The surface this binder covers belongs to an HPt domain-containing protein from unclassified Elusimicrobiota. It is mostly helical, with leucines, tyrosines and glycines lying among charged side chains.

Target sequence: MPAYKISIDRDLEDLVPAYLENRRKELPEFFALAGAGNFDQLSKAGHKLAGSGGGYGFDRLSELGRRLEELALAEDRQGLEDCLAALKDYLENLEITYS

Starting binder, a minibinder of 83 residues: MEEEIKEIIEEYKNAGASDRLIQLLRIILFNFAEYVKEHGDDVTLSDIDDDDLKSQLKDLVKVLNKKFPGFKIDDFLDLEDDD

Folding the sequences together gives this model.
Amino acid sequence: MPAYKISIDRDLEDLVPAYLENRRKELPEFFALAGAGNFDQLSKAGHKLAGSGGGYGFDRLSELGRRLEELALAEDRQGLEDCLAALKDYLENLEITYS
Amino acid sequence: MEEEIKEIIEEYKNAGASDRLIQLLRIILFNFAEYVKEHGDDVTLSDIDDDDLKSQLKDLVKVLNKKFPGFKIDDFLDLEDDD
């Protein structure tokens, strides 16, 4: 599968790697919360992701965060699993160029 | 607090910070303001139990102090433990 090619402002190059590592670290916790039906914590996690992704240059992360929040509020377990799989796919297949 | 954040943002904007860096600064500072509302006015860096927010603040402060050494955002955020 081809990588998601993202161009990010060079001013952010010292901030982006830690941001992404923290997003990747959260994935197992998000899957566990969905499996446990902890929709309140997932909704809050989605809200935070939606609020931060675009600021670091990742509009798709903000979109996925909004979906995660909406699906958690709807208590849609299948939708949550699908959204988290998409989030994992995105985070694991990024190819970043700083310009 | 929100007014103080706007003043800080304007100072960095006038100092030449890029629009992207300003956008990120705004996001992180408003998230911090939300945390303070929830946990009280005397929040220090060591008091933050949100590891993600703490990491974002530390990294942002480091970048801003390096790029704009004439500004001291640390005092607004009360990020020093050893004073």

All structures here are computed, so read every effect on binding as a prediction rather than a measurement. Each round mutates the running best, which at first is the starting binder. Residues belong to the binder unless marked as the target's.

Round 1. What happens with isoleucine in place of Leu21 and leucine in place of Ile28, both in helix 2?

Result: Computed binding is about level, and the running best stays. Leu21 only grazes the target's Leu12 and Leu15, while isoleucine rests against its Asp11 and Leu12. Position 28 still just brushes the target's Tyr56, to which Gln56 gains a hydrogen bond. These swaps preserve size and hydrophobicity, which may explain the tie.

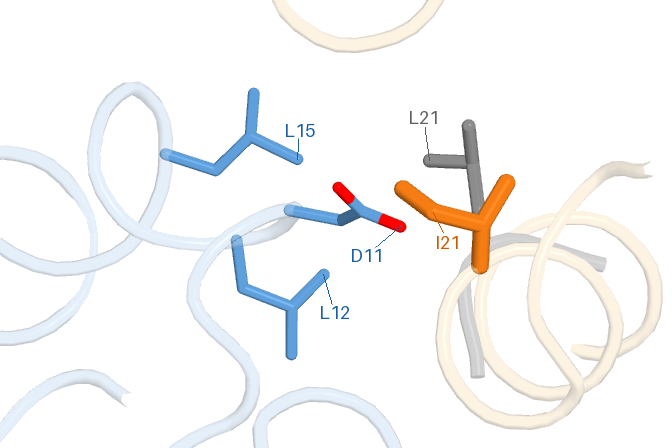
Isoleucine in place of Leu21 near the target's Asp11, Leu12 and Leu15, with the old side chain gray, the new one orange and target residues blue. Here and below, any dashes link polar atoms that lie close in one sampled model; the description keeps to bonds found in a majority of the models.

Round 2. How does the binder fare with histidine in place of Leu21 and threonine in place of Ile27, in helix 2?

Result: It scores below the running best and is dropped. His21 hydrogen-bonds to the target's Asp11, while Ser18 loses its bond to that residue. Thr27 settles against the target's Gly51 and Ser52, bonding to the glycine's backbone, where isoleucine made only faint contact. Gln23 and Asp59 also gain packing. Displacing Ser18's bond may outweigh these gains, but neither mutation is isolated.

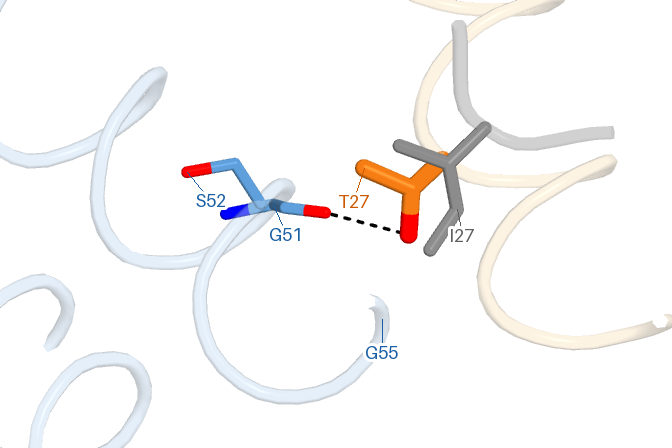
Threonine in place of Ile27, with the target's Gly51, Ser52 and Gly55.

Round 3. What about lysine in place of Arg20, asparagine in place of Leu21 and asparagine in place of Asp50?

Result: Computed binding goes down sharply, with no reliable placement of the binder. In the running best, Arg20 of helix 2 lies against the target's Asp9 and Leu12 and hydrogen-bonds to its Gly54 backbone. Asp50, in a loop, forms a salt bridge with the target's Lys48. Neutral asparagine cannot keep that charge pairing, one possible cause among several.

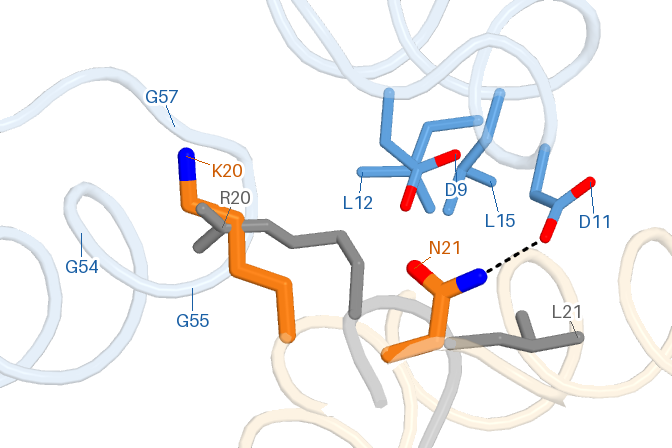
Lysine in place of Arg20 and asparagine in place of Leu21, with target residues including Asp9, Leu12 and Gly54.

Round 4. What follows from lysine in place of Arg20, isoleucine in place of Leu21 and glutamate in place of Leu24?

Result: The trio is expected to reduce affinity greatly, and the bound arrangement is uncertain. Ile21 was tolerated earlier, so suspicion falls on the others. Leu24, in helix 2, sits against the target's Gly55 and Tyr56, where burying a charge would probably be costly.

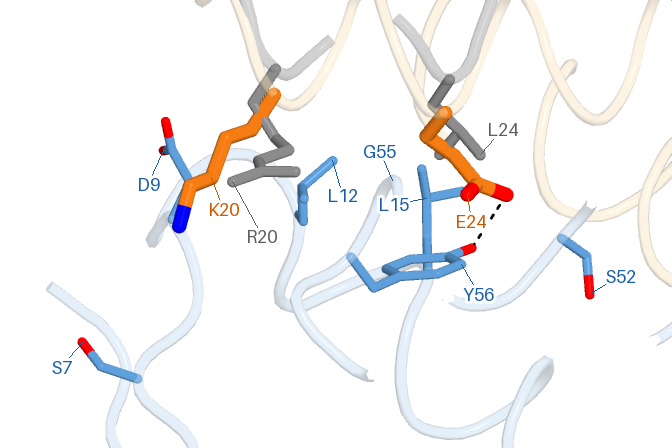
Lysine in place of Arg20 and glutamate in place of Leu24, with target residues including Leu12, Gly55 and Tyr56.

Round 5. How do proline in place of Asp50 and asparagine in place of Gln56 affect binding?

Result: The variant scores far below the running best and cannot be placed with confidence. Proline removes the charge facing the target's Lys48 and constrains the loop. Gln56, in helix 3, lightly touches the target's Tyr19, Arg23 and Tyr56, which a shorter amide may not reach.

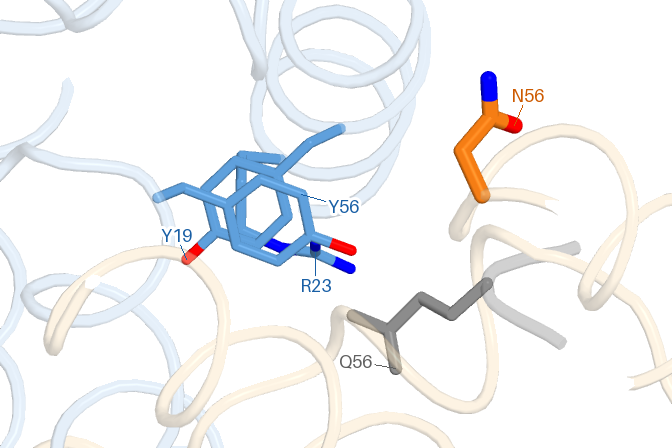
Asparagine in place of Gln56, laid onto the earlier design's pose, with the target's Tyr19, Arg23 and Tyr56.

Round 6. What comes of leucine in place of Ile27, glutamine in place of Asp50 and tyrosine in place of Gln56?

Result: Again computed binding goes down steeply, leaving no trustworthy complex. The charge at position 50 is gone once more. Tyrosine might also crowd the target's tyrosines, and leucine changes the shape facing its Gly51 and Gly55.

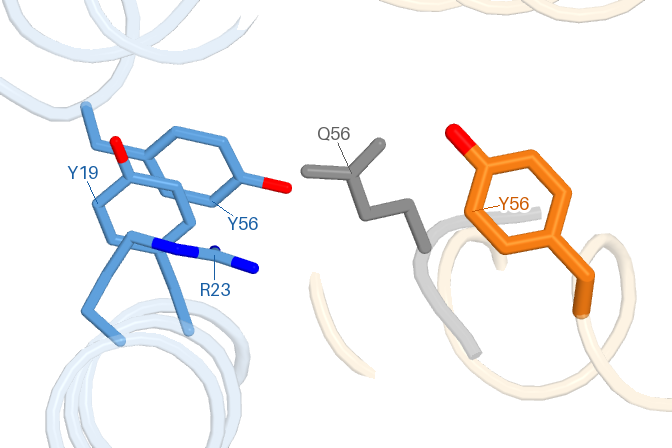
Tyrosine in place of Gln56, laid onto the earlier design's pose, with the target's Tyr19, Arg23 and Tyr56.

Round 7. What happens with tyrosine in place of Arg20, tryptophan in place of Asp50 and threonine in place of Asp52?

Result: These mutations are expected to reduce affinity severely, and the binder's position is unresolved. Asp52, in helix 3, pairs with the target's Arg23, though it also lies near the target's like-charged Glu26. Removing both aspartates forfeits their salt bridges, and the new rings may fit poorly.

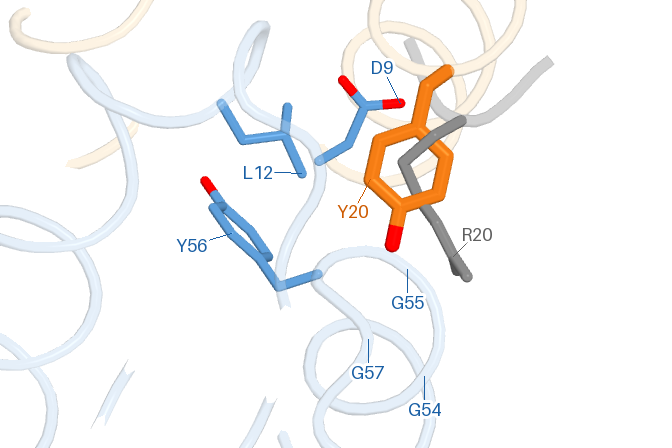
Tyrosine in place of Arg20, with target residues including Asp9, Leu12 and Gly54.

Round 8. How does the binder fare with methionine in place of Asn31, in helix 2, and arginine in place of Lys66, in helix 3?

Result: Computed binding goes up, and this becomes the running best. Neither old residue had a steady contact. Arg66 now forms a salt bridge with the target's Asp14, Met31 brushes its Ser52, and Gln56 gains a hydrogen bond to its Tyr56. Arginine's broad, charged tip suits a carboxylate, though the credit cannot be divided.

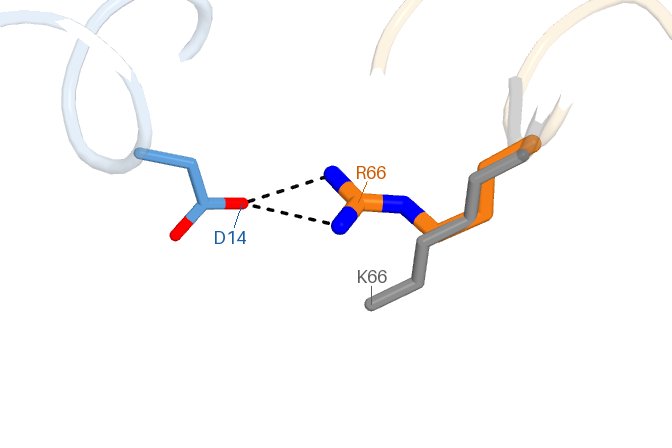
Arginine in place of Lys66, with the target's Asp14.

Round 9. What about asparagine in place of His39, in helix 2, and proline in place of Asp51, in helix 3?

Result: The variant scores about even with the running best and is not kept. Neither position holds a lasting contact with the target, before or after, which fits the lack of effect.

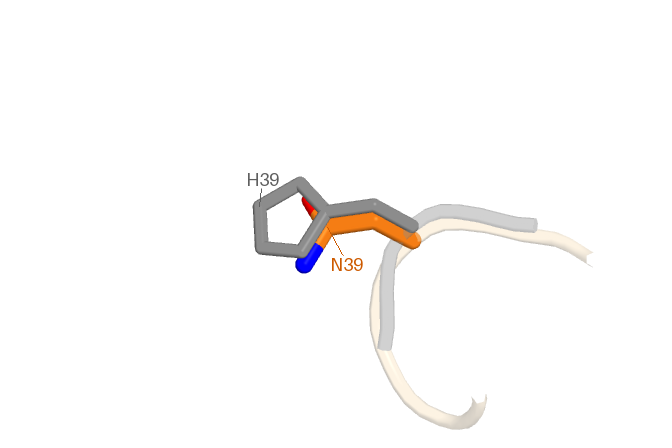
Asparagine in place of His39, with no target residue close enough to draw.

Round 10. What follows from lysine in place of Ser18 and tyrosine in place of Glu34?

Result: Computed binding goes down heavily, with no dependable binding geometry. Ser18, in a loop, hydrogen-bonds to the target's Asp11, while Glu34 of helix 2 only skims its His47. Lysine complements aspartate in charge but may be too long to replace a close hydroxyl bond. The tyrosine could also be responsible.

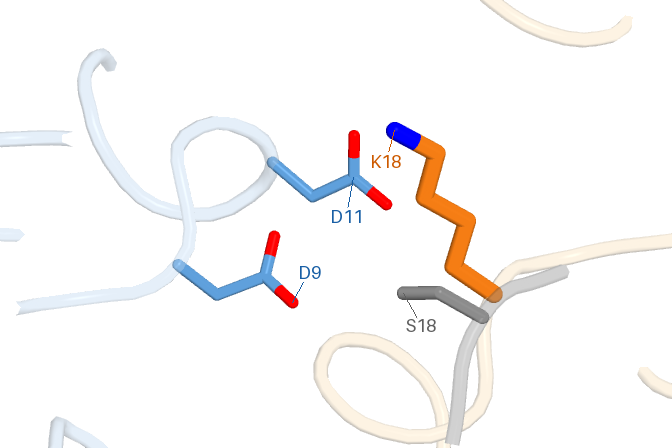
Lysine in place of Ser18, laid onto the earlier design's pose, with the target's Asp9 and Asp11.

Round 11. How do valine in place of Arg20, tryptophan in place of Leu24 and tyrosine in place of Asp50 affect binding?

Result: This design scores far below the running best, and its placement is doubtful. Arg20's contact with the target's Asp9 and Asp50's salt bridge are both at stake. Tryptophan may also be too bulky for leucine's seat against the target's Gly55 and Tyr56.

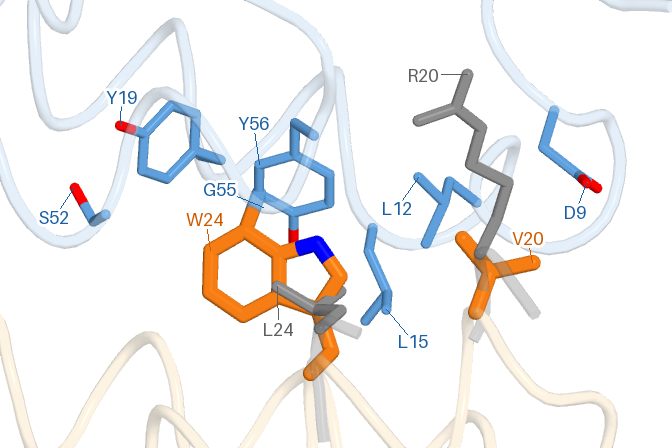
Tryptophan in place of Leu24 and valine in place of Arg20, with target residues including Asp9, Gly55 and Tyr56.

Round 12. What comes of leucine in place of Arg20 and leucine in place of Lys67, in helix 3?

Result: The pair is expected to reduce affinity substantially. Leu20 presses against the target's Asp9, Asp11 and Leu12, and Leu67 trades a salt bridge with that Asp11 for simple contact. The binder shifts: Gln23 and Ile27 gain packing, but Ser18 loses its hydrogen bond and Leu24 leaves the target's Gly55 and Tyr56. That displacement plausibly explains the loss.

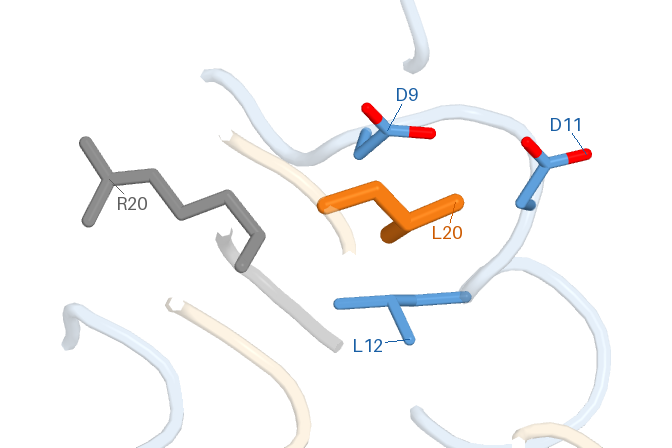
Leucine in place of Arg20, with the target's Asp9, Asp11 and Leu12.

Round 13. What happens with alanine in place of Arg20, asparagine in place of Asp59 and asparagine in place of Asp78?

Result: The design scores above the running best and replaces it. Arg20 was resting on the target's Asp9 alone, whereas Ala20 fits against its Leu12 too, suggesting that a methyl group suits this spot. Position 59, in helix 3, still grazes the target's Leu15 and Ala18, and loop position 78 has no steady contact. Shedding negative charge might also help near the target's aspartates.

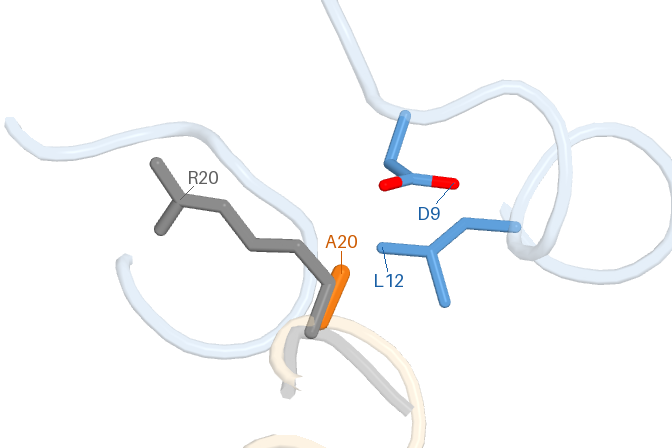
Alanine in place of Arg20, with the target's Asp9 and Leu12.

Round 14. What about glycine in place of Ala20, alanine in place of Leu21 and methionine in place of Ser55, in helix 3?

Result: Computed binding goes down, so the running best stands. Gly20 makes a backbone hydrogen bond to the target's Asp9 but gives up alanine's packing, and Ala21 makes only glancing contacts. Met55 leans on the target's Ala18, where serine skimmed its Asn22. Ser18 and Ile27 gain contacts too, yet the lost methyl and glycine's poor helix propensity may cost more.

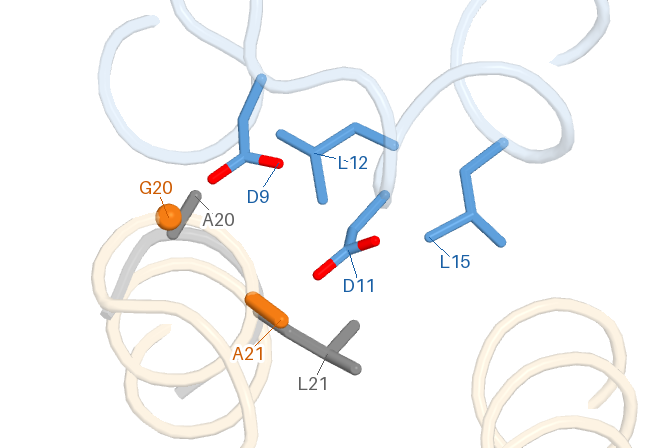
Glycine in place of Ala20 and alanine in place of Leu21, with the target's Asp9, Asp11, Leu12 and Leu15.

Round 15. How does the binder fare with threonine in place of Ile27 and valine in place of Asp42?

Result: This pair is expected to enhance affinity and is carried forward. Ile27 only brushed the target's Gly51, Ser52 and Gly55, while the smaller threonine nestles against that Gly55. Loop position 42 has no steady contact either way. Thr27 also appeared in the setback of round 2, so any benefit seems to depend on the accompanying residues.

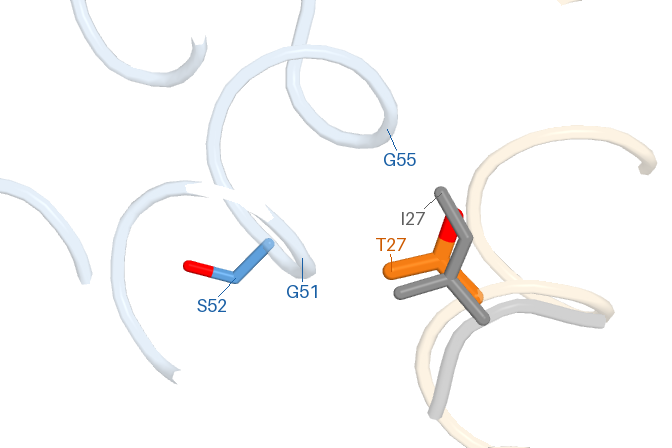
Threonine in place of Ile27, with the target's Gly51, Ser52 and Gly55.

Round 16. What follows from glutamine in place of Ser55 and phenylalanine in place of Glu80?

Result: Computed binding holds roughly steady, and neither mutation is kept. Gln55 turns a faint contact with the target's Asn22 into a hydrogen bond, but Gln56 loses its packing against the target's Tyr19, so the effects may cancel. Loop position 80 remains unengaged.

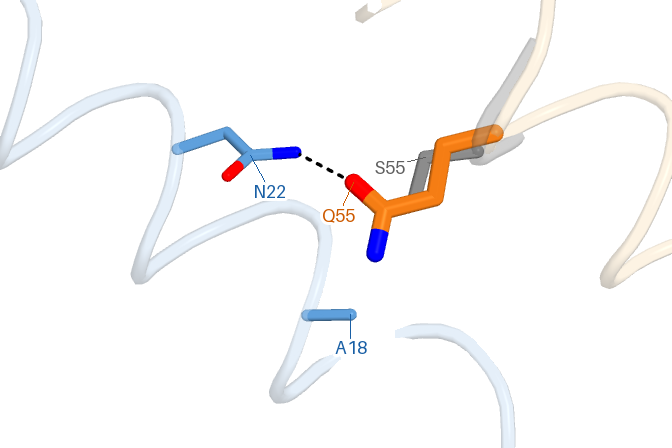
Glutamine in place of Ser55, with the target's Ala18 and Asn22.

Round 17. How do lysine in place of Gln23, in helix 2, and isoleucine in place of Lys67 affect binding?

Result: Expected affinity is little changed, and the running best remains. Like glutamine, Lys23 lies across the target's Gly55 and hydrogen-bonds to its Gly54 backbone. Ile67 abandons the salt bridge to the target's Asp11, which suggests that bridge is dispensable, unless Lys23 compensates.

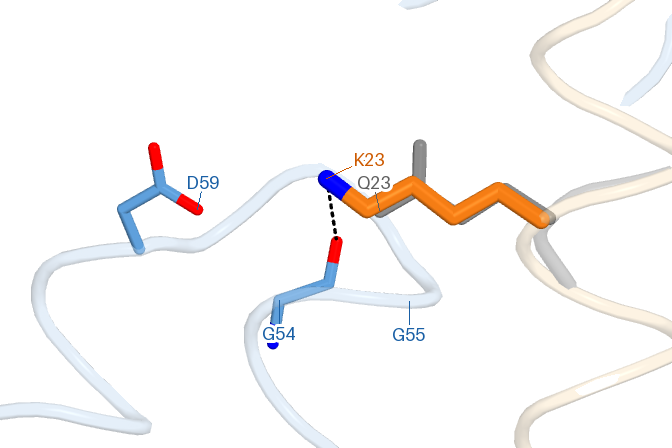
Lysine in place of Gln23, with the target's Gly54, Gly55 and Asp59.

Round 18. What comes of glutamine in place of Leu24 and arginine in place of Lys67?

Result: The variant scores far below the running best and is dropped. Arg67 bridges to the target's Asp14 as well as its Asp11, and Ser55 gains a hydrogen bond. However, Gln24 keeps only the target's Gly55 and Tyr56, losing leucine's contact with its Leu12 and Leu15. Gln23 and Thr27 also lose their hold on the target's glycines. Extra polar bonds apparently cannot replace this hydrophobic packing.

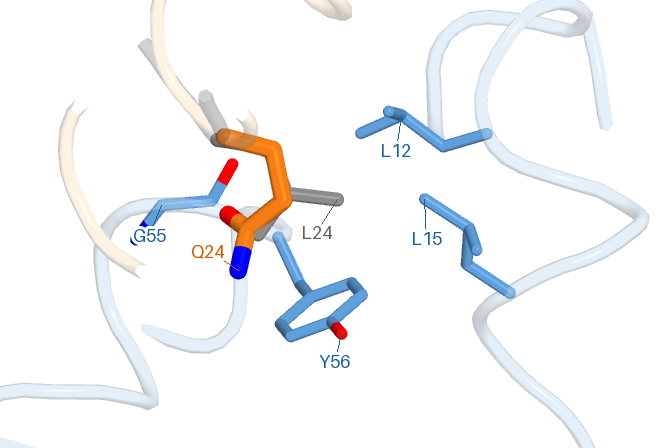
Glutamine in place of Leu24, with the target's Leu12, Leu15, Gly55 and Tyr56.

The best design overall comes from round 15 and carries Ala20, Thr27, Met31, Val42, Asn59, Arg66 and Asn78. It scores far above the starting binder, and its interface is predicted with confidence.

Final sequence: MEEEIKEIIEEYKNAGASDALIQLLRTILFMFAEYVKEHGDVVTLSDIDDDDLKSQLKNLVKVLNRKFPGFKIDDFLNLEDDD

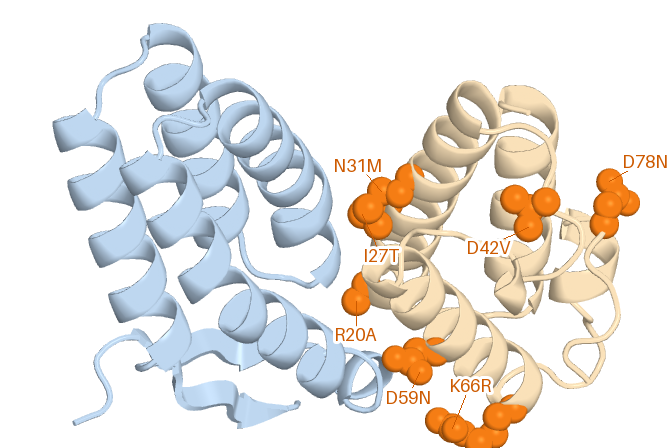
The whole final complex, with the target pale blue, the binder pale orange and side chains that differ from the start as orange spheres.

What does this target want from a binder? The predictions favor a snug hydrophobic center, with Leu24 against the target's Leu12, Leu15, Gly55 and Tyr56, and Val63 on its Leu15. Around that, they favor small Ala20 beside the target's Asp9 and Leu12, compact Thr27 on its Gly55, and Met31 on its Ser52. Hydrogen bonds come from Ser18 to the target's Asp11, Gln56 to its Tyr56, and a long donor at position 23 to its Gly54 backbone.

They also favor matched charges: Asp50 for the target's Lys48, Asp52 for its Arg23, and Arg66 for its Asp14, with Lys67's bridge seemingly less important. Avoid polar or oversized residues at 24, glycine or new large side chains at 20, and replacing Ser18 or Asp50. Because mutations always came in groups, each of these preferences is an inference.